A nanobody against a Lactobacillaceae thioesterase domain protein

Our target is a thioesterase domain-containing protein from the Lactobacillaceae. Its site is formed by several strands and the neighboring loops, where charged side chains lie among hydrophobic ones.

Here is the target: MTVAKFLHLNAEILTAELVTVTLPITAQTKQPYGVVHGGINALIAEEAASLGANEALKAAGRLDEVAVGVDIQTHHLASVTQGVLEGRATPIKIGGRIQTWQVTIREMITDTETAFSTVTLTSMSRPK

And here is the starting nanobody: QVQLAETGGGLVQPGGARTLSCAASESIASLHRIGWYRQAPGKPRELVAEIFRKGKLIYGDSLKGRFTISRDNAANTVNLQMNNLAPEDTALYYCNALIVRDLEAYSYWGQGTQVTVSS

The predicted pose of the binder on its target:
């Protein structure tokens, strides 16, 4: 059981130029006071950016490599209590070893932007 | 399940215009996001345009204001008006819709319509 399967985090669009992932808001995503835990925004951002970075490696023919997160910064913009979150990842820069992605997170029913993140990833050899 | 059908593709001369239409099997007013994407041979799929249920529009960076997405609720279609077409716009164009139901997101793709810009 991966964290993505446990939290029902699904990729809806998956390319080297755009990744969208969705995550339903449930009791497991909330902090004790009933709003979505801020860390959920960061988790969505990490997943969306990692998927996009791997698509960029595939598009470059680098099939024996994977993207691994190095740094993430998340700015929380609004609190939400219900609905479906969507992370939308787009590349800022695709370098040889370092990729930088931006991710916006939005609650889809109310169209509320909940966070903005930047994610830095490096490439490494795929484990056997 | 939402079914999507693209129409309006074909051969067009450089500088020409064309409108693509995406028909949905459900009301487009119930879709939380619907948009157009394209893929040219040997290139990754890219965003052309999206419209969200509450009216927000997002366009791909390379379009330079030449393309416009709109909803036609009476026809139950999402349309892409393309102007000043150039050979680099040659691609398979297809739509994607996202709907939220029972607090889950579902995404559906159409089969696509080919636009070919010739000299």
């Amino acid at each position: 059981m991966t964290v993505a399967k446990f939290l029902h985090l699904n990729a809806e669009i998956l390319t080297a130029e755009l990744v969208t992932v969705t995550l339903p808001i449930t009791a497991q995503t909330k902090q004790p006071y009933g709003v979505v835990h801020g860390g959920i925004n960061a988790l969505i951002a990490e997943e969306a950016a990692s998927l996009g970075a791997n698509e960029a490696l595939k598009a470059a023919g680098r099939l024996d490599e994977v993207a691994v997160g190095v740094d993430i910064q998340t700015h929380h913009l609004a609190s939400v209590t219900q609905g479906v979150l969507e992370g939308r990842a787009t590349p800022i820069k695709i370098g040889g070893r370092i990729q930088t992605w931006q991710v916006t997170i939005r609650e889809m029913i109310t169209d509320t932007e909940t966070a903005f993140s930047t994610v830095t990833l490096t490439s490494m050899s795929r484990p056997k | 399940q939402v079914q999507l059908a693209e129409t309006g593709g074909g051969l067009v001369q450089p500088g020409g215009a064309r409108t693509l239409s995406c028909a949905a099997s459900e009301s487009i007013a119930s879709l939380h996001r619907i948009g157009w994407y394209r893929q040219a041979p040997g290139k990754p799929r890219e965003l052309v345009a999206e419209i969200f249920r509450k009216g927000k529009l997002i366009y791909g960076d390379s379009l330079k204001g030449r393309f416009t997405i709109s909803r036609d609720n009476a026809a139950n279609t999402v349309n892409l008006q393309m102007n000043n077409l150039a050979p680099e716009d040659t691609a398979l164009y297809y739509c994607n819709a996202l709907i939220v139901r029972d607090l889950e997101a579902y995404s559906y793709w159409g089969q696509g319509t080919q636009v070919t810009v010739s000299s």

Residues are numbered sequentially along each chain, with no antibody scheme. Every structure and binding effect we discuss, however plausible, is computed rather than measured. Each mutant is compared with the parent sequence, the best design so far.

We begin with p.Lys54Arg and p.Ile58Leu, both in CDR2. Lys54 rests on the target's Thr110, and Ile58 grazes its Arg88. Built from the parent sequence, this mutant is predicted to be neither stronger nor weaker. Arg54 also reaches the target's Asp111, and Leu58 settles against Arg88, but these conservative replacements seem to add little. The parent sequence stays.

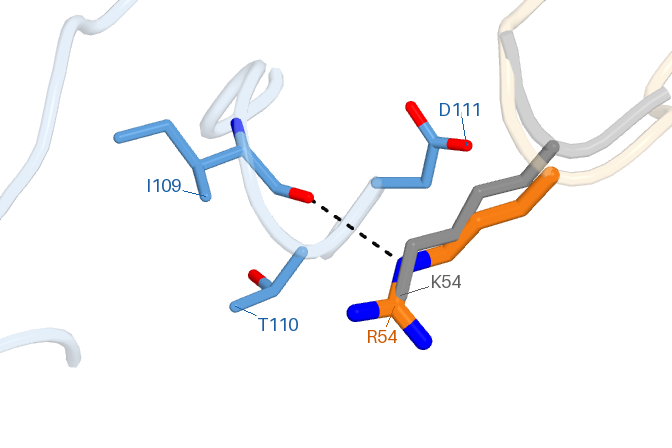
Here is p.Lys54Arg, old side chain gray and new one orange, with the target's Ile109, Thr110 and Asp111 in blue. The close-ups each come from a single predicted structure, whose polar contacts are dashed; the description keeps to bonds found in a majority of the models.

Now take p.Arg33Gln with p.Val100Gly. In CDR1, Arg33 forms a salt bridge with the target's Glu86, close to its Arg88; in CDR3, Val100 lies against the target's Val84 and Ile109. If these are engineered in, the target is expected to find a far looser partner. No reliable pose emerges. Losing a charge pair and a hydrophobic contact together may explain that, though we cannot divide the blame.

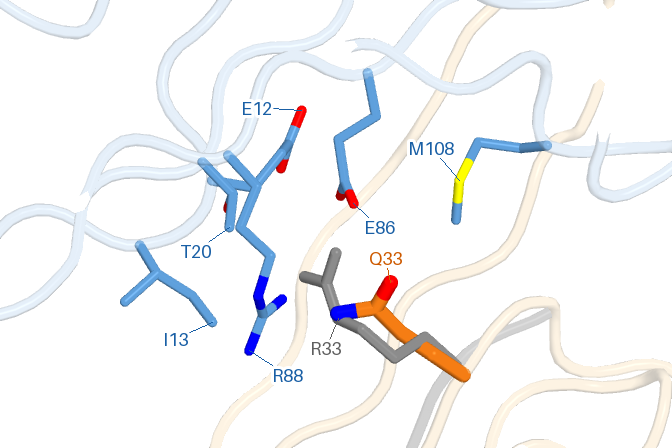
Here p.Arg33Gln is laid onto the parent's pose, near the target's Glu86 and Arg88.

Next come p.Tyr106Gly and p.Ser107Leu in CDR3, where Tyr106 brushes the target's Glu12 and Ser107 sits against it. Their predicted status is diminished affinity. Gly106 makes no lasting contact, while Leu107 meets Glu12. Leucine offers a carboxylate no polar partner, and glycine may loosen the loop; either could contribute.

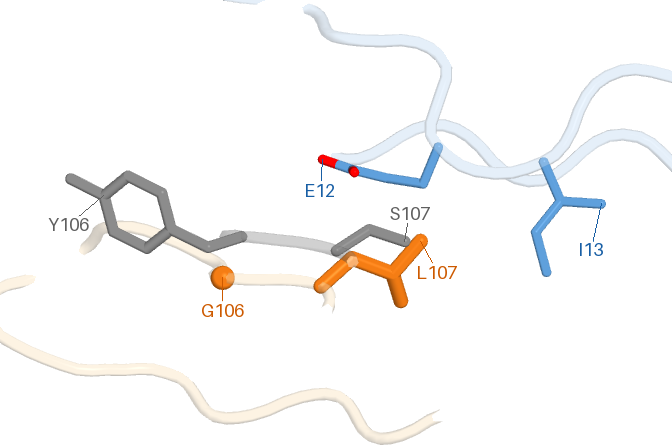
We see p.Tyr106Gly and p.Ser107Leu with the target's Glu12 and Ile13.

Also in CDR3, p.Leu103Thr changes a residue that skims the target's Pro24, Gly83, Val84 and Ile109. Judged against the parent sequence, it confers essentially no change in predicted binding. Thr103 still skims Pro24 and Val84, suggesting a tolerant, peripheral position. We keep the leucine.

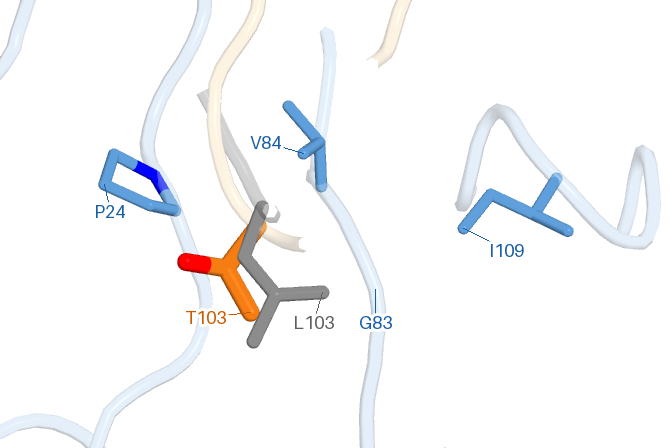
This is p.Leu103Thr beside the target's Pro24, Gly83, Val84 and Ile109.

With p.Lys54Ile and p.Ser107Phe, we return to the residues touching the target's Thr110 and Glu12, respectively. The resulting mutant is modelled as much the weaker binder. Ile54 now lies on the target's Asp111 and Phe107 on its Glu12 and Thr22, while the binder's Val100 loses Ile109. Both replacements put hydrophobic groups against acids, a plausible cost.

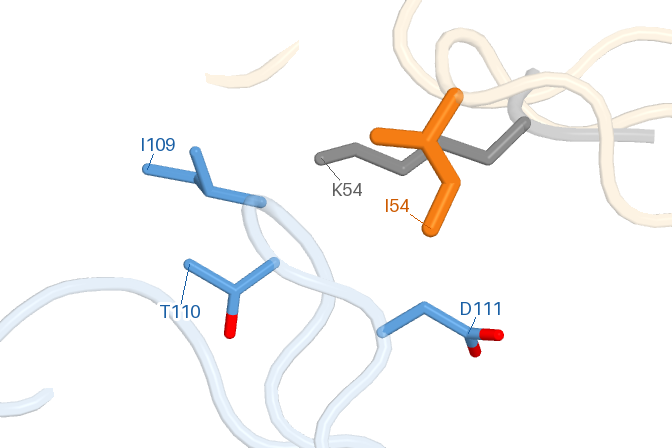
This view shows p.Lys54Ile with the target's Ile109, Thr110 and Asp111.

Consider p.Leu98Asp, at a CDR3 residue that leans on the target's Glu12. Put it into the binder, and the target should, by prediction, find a far looser partner. Asp98 sits near the target's Glu86, so repulsion is the likely reason. The binder's Phe52 also loses its contact with the target's Met108.

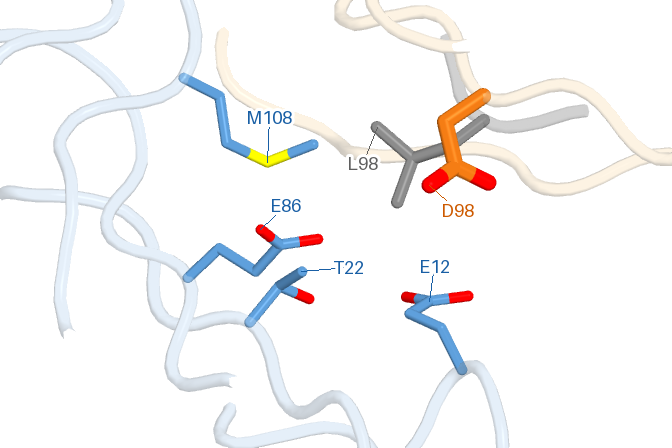
Here is p.Leu98Asp among the target's Glu12, Thr22, Glu86 and Met108.

Another mutant combines p.Ile58Arg and p.Leu98Val, changing the light contact with the target's Arg88 and the packing on its Glu12. Computed affinity is greatly diminished. Arg58 approaches the target's Arg88 and Arg106, while Val98 only grazes its Met108. Crowded positive charges are a reasonable suspect, although this pair does not isolate them.

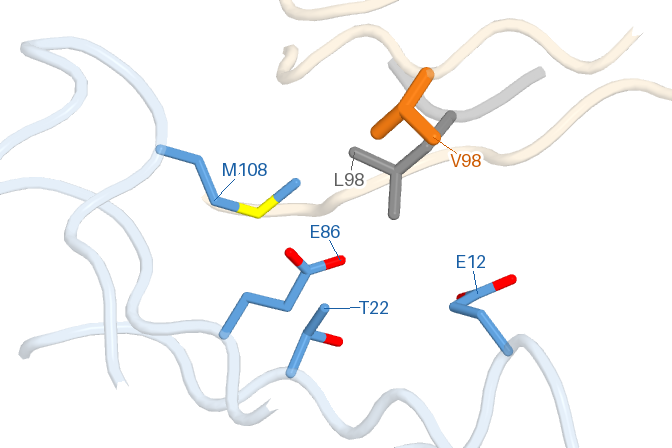
We see p.Leu98Val with the target's Glu12, Glu86 and Met108.

Back in CDR1, p.His32Phe replaces a residue in slight contact with the target's Met108 and Ile109. Against the parent sequence, predicted binding is about the same. Phe32 packs against Met108, but the binder's Phe52 loses that methionine and its Val100 loses Val84, so gains and losses may cancel. We leave it behind.

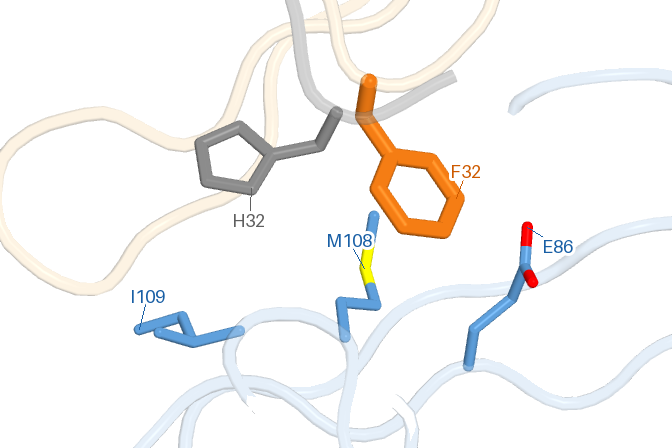
This is p.His32Phe near the target's Glu86, Met108 and Ile109.

Now p.Leu98Val is paired with p.Leu103Phe; the old leucines touch the target's Glu12 and, faintly, the patch around Val84. This mutant is predicted to be neither the stronger nor the weaker binder. Val98 again grazes Met108, and Phe103 covers the target's Gln82, Gly83 and Ile109. Valine is evidently tolerable here, which strengthens our suspicion of Arg58. The parent sequence is unchanged.

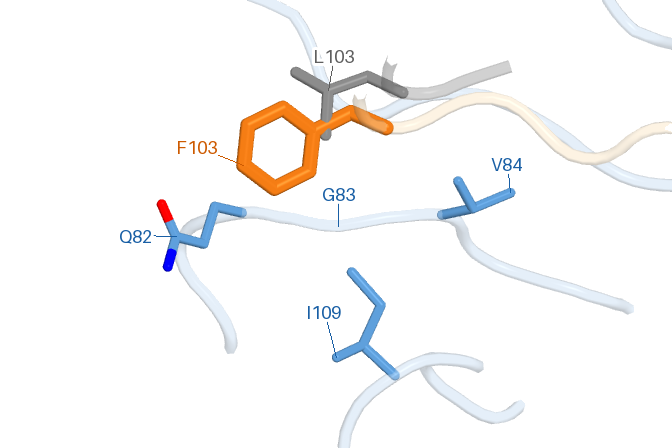
Here p.Leu103Phe appears with the target's Gln82, Gly83, Val84 and Ile109.

Take p.Arg33Lys with p.Lys54Pro, altering the salt bridge to the target's Glu86 and the contact with its Thr110. With both installed, the target is expected to find a much looser partner. The model yields no trustworthy pose. Lysine keeps the charge but lacks arginine's broad hydrogen-bonding group, and proline may distort CDR2; the two effects cannot be separated.

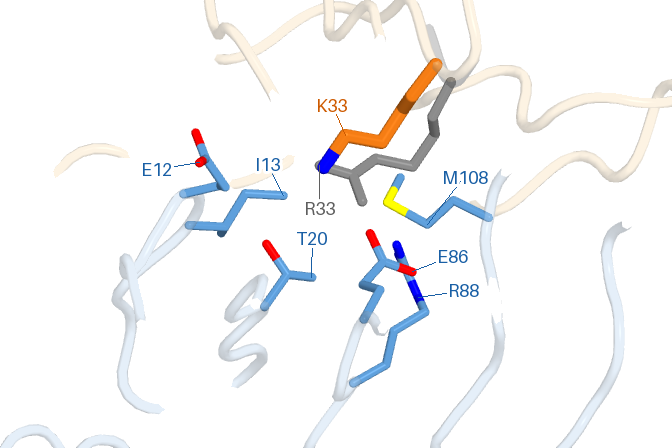
This view shows p.Arg33Lys with the target's Glu86, Arg88 and Met108.

Next are p.Phe52Leu and p.Ser107Asn. Phe52, in CDR2, rests on the target's Met108, and Ser107 on its Glu12. As for their status, predicted affinity is retained. Leu52 lies against the target's Arg106 and Asp111, and Asn107 hydrogen-bonds to the backbone of Glu12. A polar residue seems acceptable at 107, but neither replacement is carried forward.

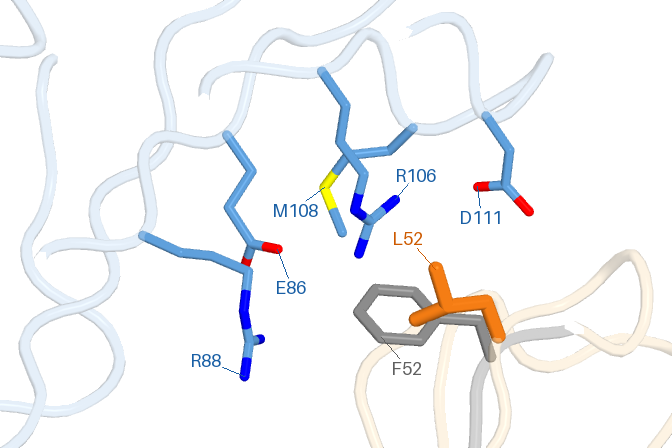
We see p.Phe52Leu with the target's Arg106, Met108 and Asp111.

On its own, p.Arg33Ala removes the side chain that pairs with the target's Glu86. Compared with the parent sequence, it confers diminished predicted binding. Ala33 has no steady contact, and new CDR3 packing on the target's Met108 does not compensate. This isolates the value of the arginine, probably through its salt bridge.

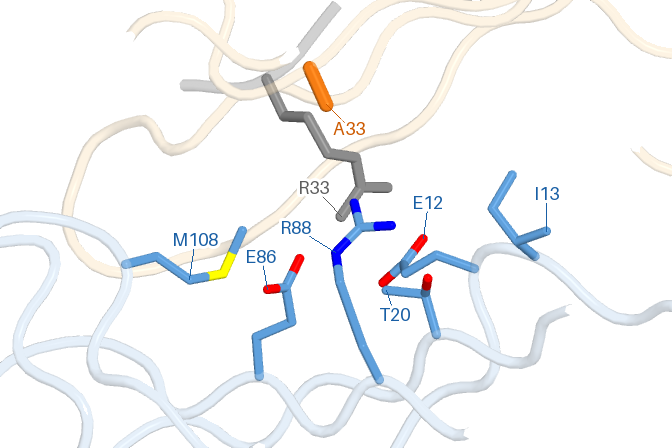
Here is p.Arg33Ala with the target's Glu86, Arg88 and Met108.

Then p.Ser107Arg changes only the serine beside the target's Glu12. Toward the target, this mutant is predicted to be the stronger binder. Arg107 forms a salt bridge with Glu12 and lies along the target's Ile13. Meanwhile the binder's Arg33 gains a salt bridge to Asp111, and its Phe52 shifts from Met108 to Asp111. Arginine plausibly supplies the countercharge that serine, asparagine, leucine and phenylalanine lack. This becomes the parent sequence.

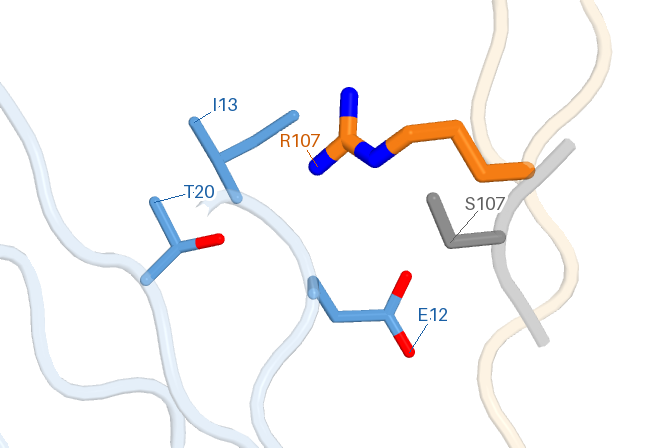
This is p.Ser107Arg beside the target's Glu12, Ile13 and Thr20.

On that background come p.Leu98Val and p.Asp102Glu in CDR3. Leu98 now rests on the target's Met108, while Asp102 has no lasting contact. If both are introduced, the target is expected to find a tighter partner. Val98 merely grazes Met108, and Glu102 still makes no steady contact. The binder's Lys54 gains Asp111, and its Arg33 is no longer close to the target's Arg106. The replaced residues' own contacts do not explain the gain, and neither can take sole credit. Both enter the parent sequence.

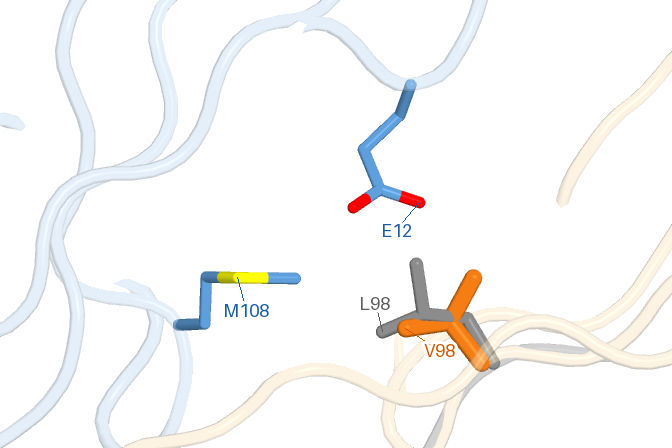
We see p.Leu98Val with the target's Glu12 and Met108.

In CDR2, p.Arg53Pro replaces a residue that hydrogen-bonds to the backbone of the target's Ile109. Modelled affinity is roughly retained. Pro53 rests on the target's Asp111, and the binder's Lys54 gains a hydrogen bond to the Thr110 backbone, while Arg33 loses its bridge to Asp111. It looks like an even trade, and we keep Arg53.

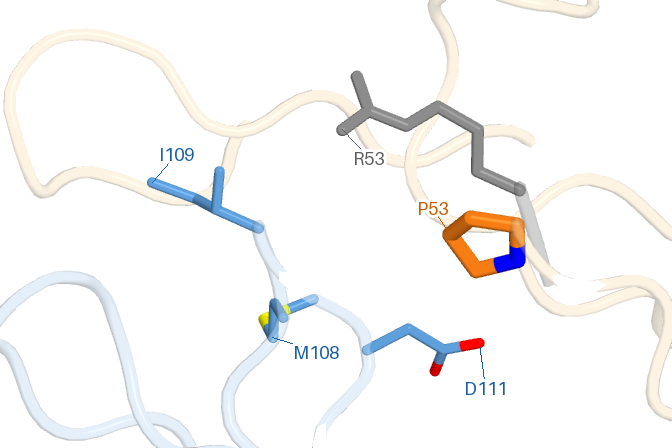
Here is p.Arg53Pro with the target's Met108, Ile109 and Asp111.

The best design overall therefore carries p.Leu98Val, p.Asp102Glu and p.Ser107Arg. It is predicted to bind far better than the start, with a confidently modelled interface.

Its sequence is: QVQLAETGGGLVQPGGARTLSCAASESIASLHRIGWYRQAPGKPRELVAEIFRKGKLIYGDSLKGRFTISRDNAANTVNLQMNNLAPEDTALYYCNAVIVRELEAYRYWGQGTQVTVSS

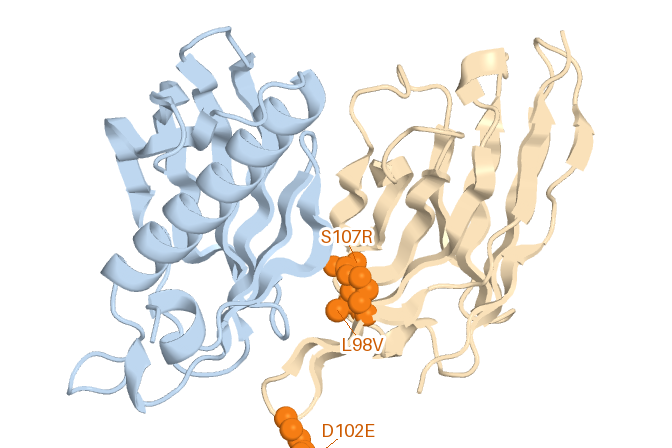
The whole complex shows the target in pale blue and the binder in pale orange, with side chains that differ from the start as orange spheres.

So what does this target want? The predictions favor binder arginines at 33, facing Glu86 and Asp111, and at 107, facing Glu12. They favor keeping hydrophobic Val100 against the target's Val84, Met108 and Ile109, and Lys54 by its Thr110 and Asp111, although neither was changed alone. The binder's Glu50 pairs with Arg88, and its Tyr37 and Trp109 cover Ile13, but these remain untested. Val98 and Glu102 are favored together, while positions 32, 52, 53 and 103 appear more forgiving. The predictions argue against losing Arg33 or placing an acid at 98 and, less certainly, against positive charge at 58 or hydrophobic side chains at 54 and 107.